User: What surface does this minibinder cover? The target is a gp53-like domain-containing protein from Enterobacterales.

Target: MGSFKSRLTMNGYMLLPGGLIIQWGRVPLDYSMEHGSYAVPGGSVHKYKGSSLFPIAFPTSLMCITSTSNDVPNTYISSVYPASTREFGWSYQSTQAYNPAGSGSNSFCWVAFGF

Starting binder: DELDEEADEFLKMLRAQFSSPEEIADVLMNLFAKAVKASKKKGKKKGGSDYFARFFRILLAKLQS

Modelled complex:
């Protein structure tokens, strides 16, 4: 993990000039991480939360992180948020009910920037 | 230029993971806005903010082409 290194994989990072780091990845949806639900007309919406490690820890600061939820059917990504220089949190809501087997083929993408 | 090559590689990774160019643009614009806000809170430090702005401009130009 020296200066000016990159890991150009699905969950990866890129060192930029000026000490900047950009990171990206995909997190599989894990339907075993349910922490609540609420009723809606026609059924229920289930709430899930958890955290993930960055491919590499930011040495100094996580500036910002964002994600997309538009490519995950029946699921809405509620947030991705900073937790520390080593990990970020996520939460989402889905009509997909609790499944102790965890994730299927669905995932969400995220991008983070820092130094 | 090194930023140009880095931008090509980064967009290659995003195109492999995101479903559309519109989704990529939305994510990058949201990330840029958050980064600008974070930079203002840190005051007038030159800790790479110049490279960050240049990198994002290059990315946006490449997405439009």
């Amino acid at each position: 993990m020296g200066s000016f290194k990159s890991r150009l994989t699905m969950n990866g990072y890129m060192l930029l000039p000026g000490g900047l780091i950009i990171q990206w990845g995909r997190v599989p949806l894990d339907y075993s991480m349910e922490h609540g639900s609420y009723a809606v007309p026609g059924g229920s919406v289930h709430k899930y939360k958890g955290s993930s490690l960055f491919p590499i820890a930011f040495p100094t600061s996580l500036m910002c992180i964002t994600s997309t939820s538009n490519d995950v059917p029946n699921t809405y990504i509620s947030s991705v948020y900073p937790a520390s220089t080593r990990e970020f949190g996520w939460s989402y809501q889905s009509t997909q009910a609790y499944n102790p087997a965890g994730s299927g083929s669905n995932s969400f993408c995220w991008v983070a920037f820092g130094f | 230029d090194e930023l140009d090559e880095e931008a090509d590689e980064f967009l290659k990774m995003l195109r492999a993971q995101f479903s559309s160019p519109e989704e990529i643009a939305d994510v990058l614009m949201n990330l840029f806005a958050k980064a600008v806000k974070a930079s203002k809170k840190k005051g007038k430090k030159k800790g790479g903010s110049d490279y960050f702005a240049r990198f994002f401009r290059i990315l946006l130009a490449k997405l439009q082409s």

Model: Its three helices cover a largely hydrophobic face of strands and adjoining loops. Helix 1 lies over target M14, I22 and W24, helix 2 follows target M63 to T68 beside V111, and helix 3 meets target L16 to G18 and F113. All structures and binding outcomes here come from computation, not experiment.

User: Call the best design so far the parent. What happens to affinity when M13→A and K34→Q are introduced into the binder?

Model: Predicted affinity falls sharply, and no reliable pose remains. Binder M13 rests against target L8, T9 and W24, while binder K34 hydrogen-bonds to the backbone of target I65. Alanine probably leaves a gap, and glutamine has less reach than lysine. Either could be responsible.

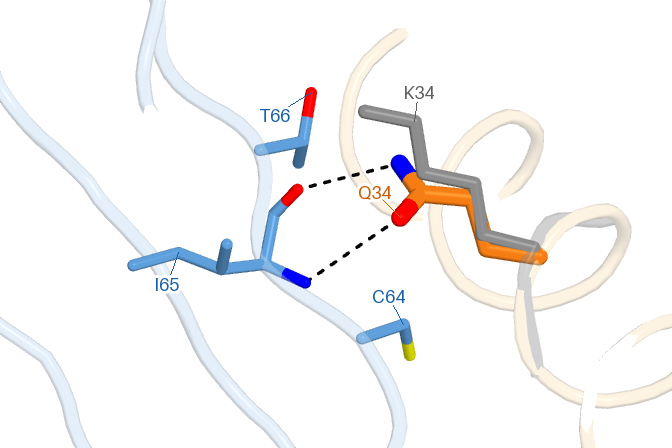
K34→Q near target C64, I65 and T66, with the old side chain gray, the new one orange and target residues blue. Each close-up shows one of several predicted models, with close polar atoms joined by dashes; the text goes by what most predictions agree on, which may be fewer bonds.

User: Do E2→G, A38→Q and F52→Y reduce affinity?

Model: Yes, predicted affinity drops steeply, with no dependable pose. Binder E2 only grazes target P17, but glycine can loosen a helix. The other replacements bring polar groups to nonpolar contacts, binder A38 with target M63 and binder F52 with target F113, which may be costly.

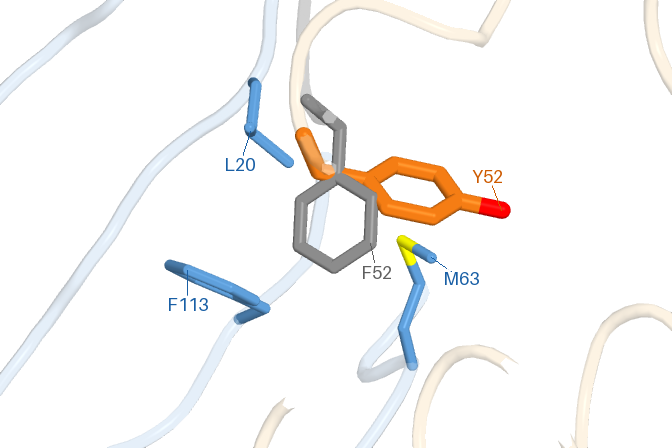
F52→Y near target L20, M63 and F113.

User: What are F10→L and L31→A likely to do to binding?

Model: Likely diminish it greatly, as the prediction cannot settle the binder in place. Binder F10 covers target M14, I22 and W24, and binder L31 sits among target C64, I65, T66, V111 and F113. Shrinking both plausibly hollows out the hydrophobic center of the interface.

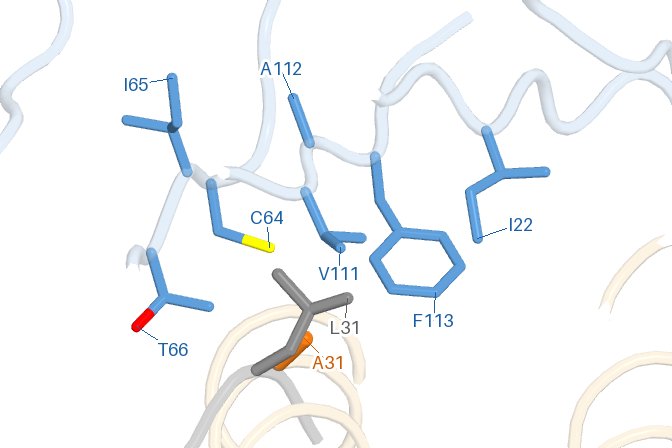
L31→A amid target I22, C64, V111 and F113.

User: If we swap in E23→K, A38→D and F52→Y, does the binder hold on any differently?

Model: Yes, it is predicted to lose its hold badly, leaving no trustworthy pose. Lysine removes the carboxylate that hydrogen-bonds to target T68, and aspartate puts a charge beside target M63. F52→Y features in another large loss, though again with companions.

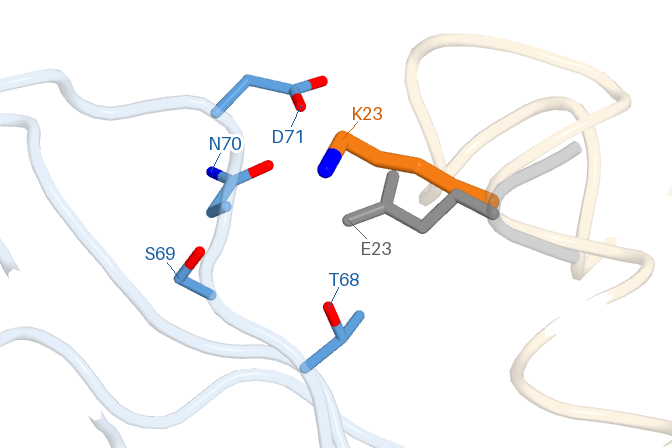
E23→K near target T68, S69, N70 and D71.

User: What happens to affinity with L31→F, K42→R and G48→R?

Model: Predicted affinity falls. Binder F31 keeps most of leucine's neighbors but trades target I65 for A112. Binder R42 lacks lysine's hydrogen bond to target S61, and binder F18 slips off target V111. These losses may outweigh the new contacts of binder R48, which bonds to the backbone of target G18 and lies against L20 and F115.

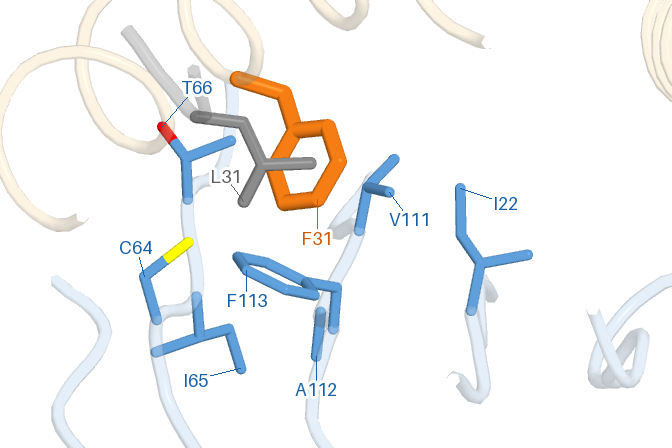
L31→F amid target C64, I65, V111, A112 and F113.

User: Do E9→D and L31→Y reduce affinity?

Model: Yes, the modelled loss is large, and the pose becomes uncertain. Aspartate shortens the binder side chain that meets target L8. Tyrosine brings a ring and a hydroxyl into leucine's mostly nonpolar site, where both may be hard to accommodate.

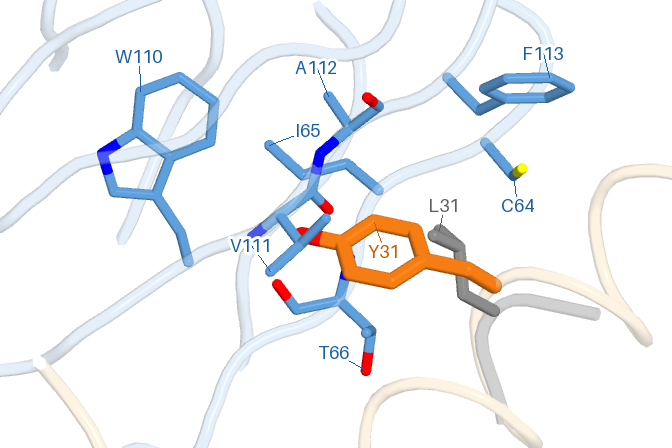
L31→Y near target C64, V111 and F113, with the variant laid onto the parent's pose.

User: What are E6→L, F18→L and L31→W likely to do?

Model: Likely weaken binding greatly, with no credible pose predicted. Leucine seems compatible with target M14 and L16, which binder E6 touches. However, binder F18 gives up a ring that spans target T68, C109 and V111, and tryptophan may overfill position 31.

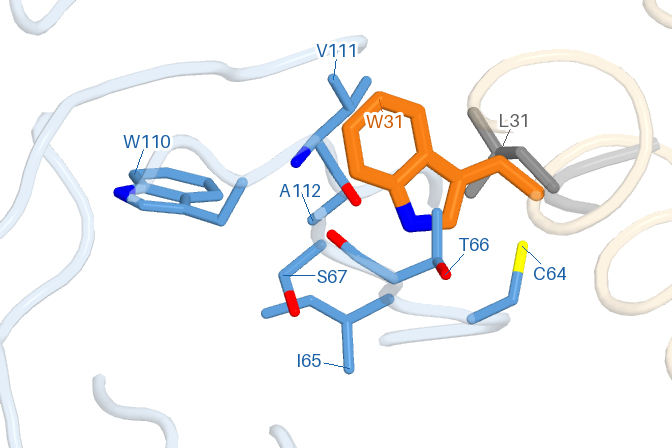
L31→W near target C64, T66 and V111, with the variant laid onto the parent's pose.

User: With L31→M and Y51→F swapped in, does the binder hold on differently?

Model: Yes, its predicted hold is far weaker, and its placement is unresolved. Methionine stays hydrophobic but lacks leucine's branch, and phenylalanine keeps the ring that meets target P17 and G18. The parent's contacts don't explain so large an effect from such mild replacements.

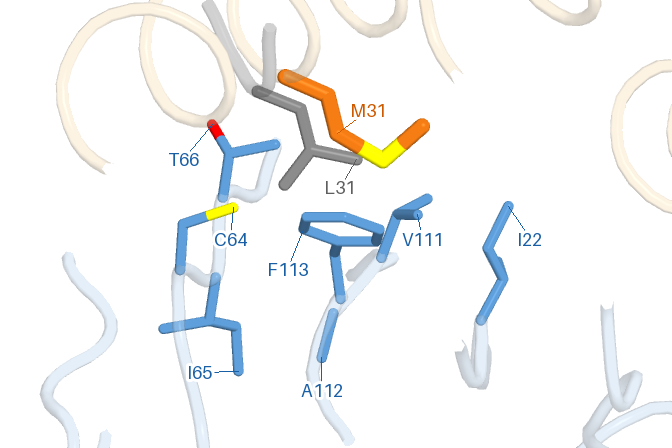
L31→M amid target C64, I65, V111 and F113.

User: What happens to affinity when L31→F comes with F55→W?

Model: Computed affinity plunges, with no convincing pose. Binder F55 leans on target L16, where tryptophan may be too bulky. The earlier variant with L31→F keeps a pose, so the accompanying replacements seem to matter too.

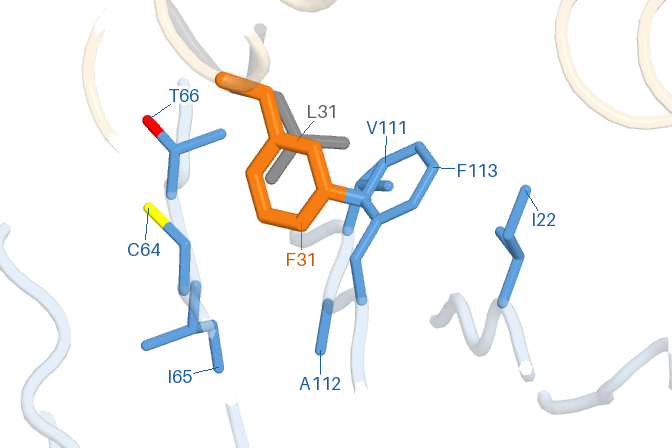
L31→F near target I22, C64, V111 and F113.

User: Do N30→R and Y51→T reduce affinity?

Model: No, predicted affinity increases, and this variant becomes the parent. Binder N30 only brushes target T66, whereas the longer arginine hydrogen-bonds to it and to the backbone of S67. Binder T51 keeps target P17 and exchanges G18 for L20. Together they apparently outweigh the loss of binder F18's contact with target V111 and of the hydrogen bonds from binder E23 and K34.

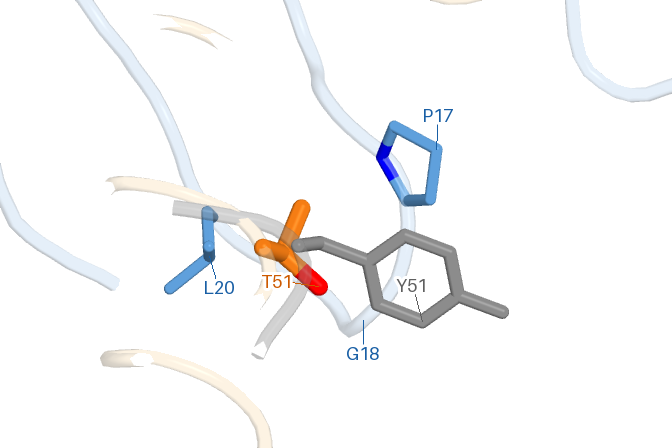
Y51→T near target P17, G18 and L20.

User: What are Q17→T and G48→K likely to do?

Model: Likely enhance binding, by the prediction, so both carry forward. Binder T17 preserves glutamine's hydrogen bonds to target M10 and R26, while its packing shifts from M10 to G25. Where glycine hardly reaches target L20, binder K48 lays its nonpolar stem against L20 and F115 and bonds to the G18 backbone. Binder L14 also meets target W24, and binder F18 regains target V111. Neither replacement can take sole credit.

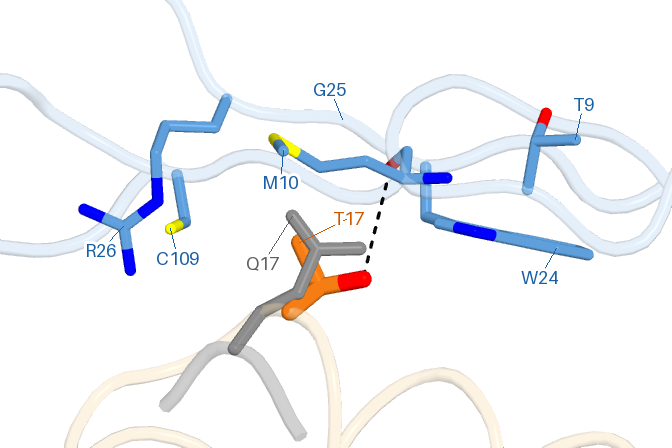
Q17→T near target M10, W24, G25 and R26.

User: If we swap in L31→Y, K34→N and K48→F, does the hold change?

Model: Yes, the modelled hold weakens drastically, and no pose is reliable. In this parent, binder K34 again bonds to the backbone of target I65, which asparagine may be too short to reach. Phenylalanine cannot make lysine's bond to target G18, and tyrosine may crowd position 31.

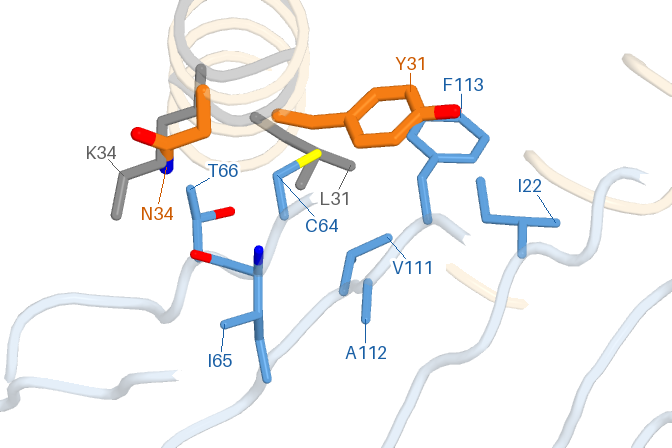
L31→Y and K34→N near target I65, T66 and V111, with the variant laid onto the parent's pose.

User: What happens to affinity with L31→F and K34→Q?

Model: Predicted affinity falls a long way, without a settled pose. Binder L31 and K34 sit a helical turn apart, both contacting target I65 and T66, so replacing them together may unseat helix 2 from that strand.

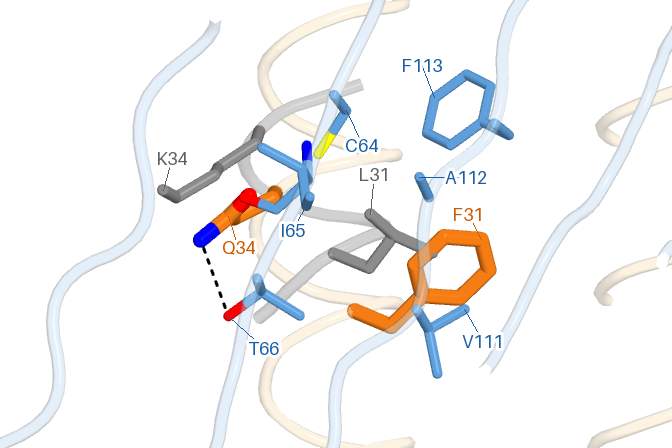
L31→F and K34→Q near target C64, I65, T66 and V111.

User: Do E23→V and F52→M reduce affinity?

Model: No, predicted affinity seems steady, and the parent stays. Binder V23 touches target T68 as glutamate does, suggesting that the charge is dispensable. Binder M52 gives up target F113 and only skims L20 and M63, so that aromatic contact appears replaceable here.

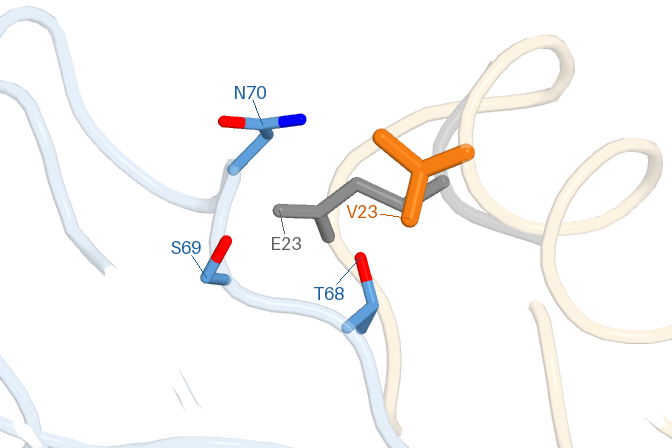
E23→V near target T68, S69 and N70.

User: What are V27→A and A38→K likely to do?

Model: Likely nothing much, according to the prediction, so neither is kept. Alanine largely withdraws from valine's contacts with target T66 to T68 and V111. Binder K38 may compensate, packing against target M63 and bonding to its backbone. Meanwhile, binder F18 trades target V111 for W110, and binder K45 leaves target F115.

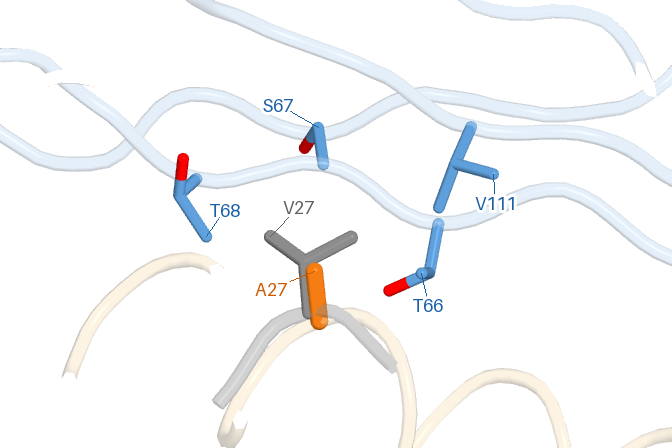
V27→A near target T66, S67, T68 and V111.

User: With F18→Y, S19→Y and S39→E swapped in, does the binder hold on differently?

Model: Yes, it is expected to hold far less well, and its pose is in doubt. The hydroxyl at binder position 18 may fit poorly among target T68, C109 and V111. The serines only graze target R26 and M63, respectively, but added bulk at the first or charge at the second could also hurt.

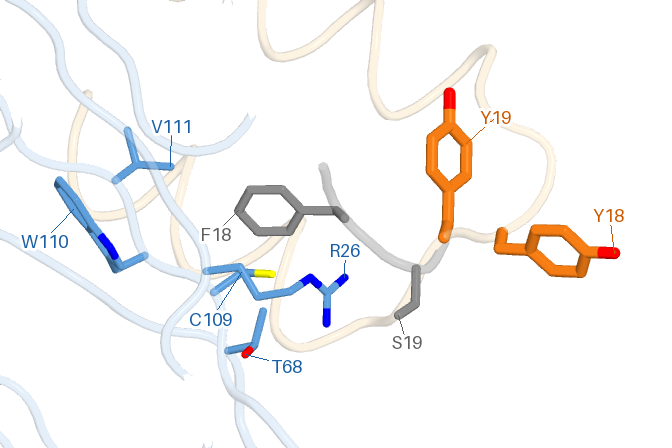
F18→Y and S19→Y near target R26, C109 and V111, with the variant laid onto the parent's pose.

User: What happens to affinity with S19→G and M29→T?

Model: Predicted affinity holds steady, leaving the parent in place. Glycine loses only a faint touch on target R26, and neither residue at binder position 29 consistently meets the target. Elsewhere, binder A38 settles against target M63 and binder K45 leaves target F115, with little net effect.

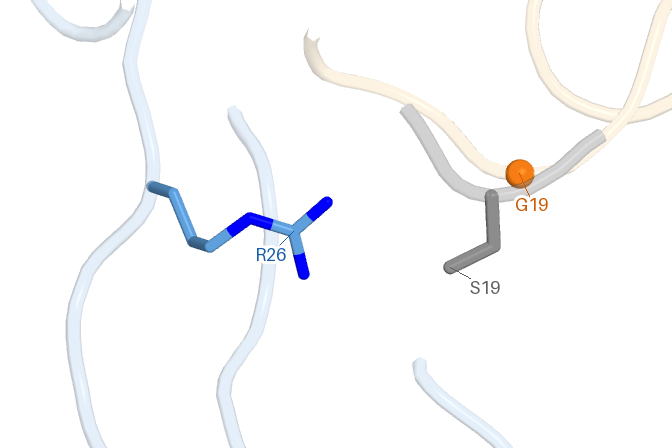
S19→G near target R26.

User: Do L14→V, F18→I and F32→M reduce affinity?

Model: Yes, predicted affinity decreases greatly. Binder V14 loses leucine's contacts with target W24 and V111. Binder I18 keeps target T68 and C109 but also loses V111. Uncovering this hydrophobic patch is a plausible cause, although binder position 32, which makes no lasting target contact, could affect the fold.

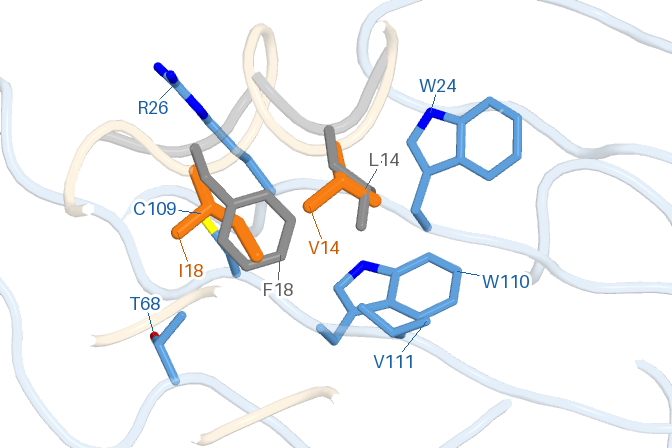
F18→I and L14→V near target W24, T68, C109 and V111.

User: What are E6→N, S19→P and S39→L likely to do?

Model: Likely enhance binding, the prediction says, and all are kept. Binder N6 retains target M14 and L16 without placing a charge beside them. Binder L39 packs against target M63, which serine scarcely reaches. Binder P19 only brushes target R26, D71 and C109, but may stiffen the loop, where binder F18 adds target W110. Their separate contributions are unknown.

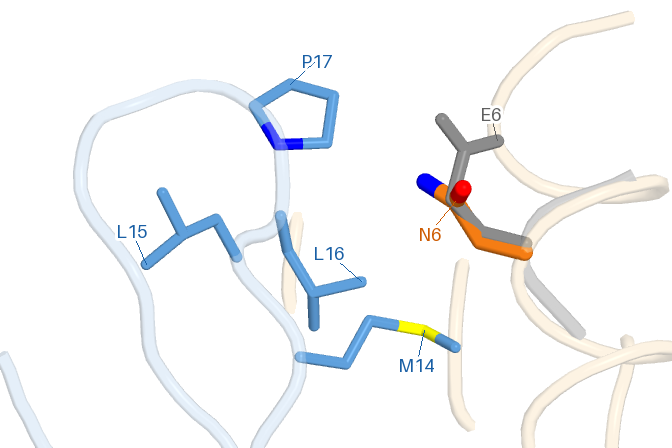
E6→N near target M14, L15, L16 and P17.

User: Which design comes out best overall?

Model: That last variant, which has a confident pose and is predicted to bind far better than the start. It carries E6→N, Q17→T, S19→P, N30→R, S39→L, G48→K and Y51→T.

Final binder: DELDENADEFLKMLRATFPSPEEIADVLMRLFAKAVKALKKKGKKKGKSDTFARFFRILLAKLQS

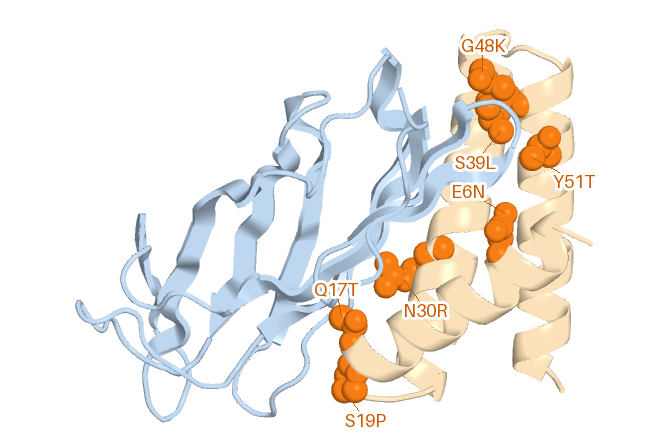
The final complex, with the target pale blue, the binder pale orange and side chains that differ from the start as orange spheres.

User: So what does this target want from a binder?

Model: The predictions favor a hydrophobic center, with binder F10, M13 and L14 around target W24, binder F18 over target C109 and V111, and binder L31 between target C64 and V111. Every variant replacing L31 or F18 fares worse, though neither is ever replaced alone.

Around that center, they favor long side chains that hydrogen-bond to the target's backbone, as binder R30 does at target S67 and binder K48 at target G18, along with lysine at binder position 34. Binder L39 against target M63, threonines at 17 and 51, neutral N6 and loop residue P19 accompany the predicted gains, while binder positions 23 and 29 seem tolerant.

The predictions argue against shrinking the central side chains, putting aromatic rings at binder position 31, shortening K34, adding hydroxyls to F18 or F52, and placing acidic residues beside target M63.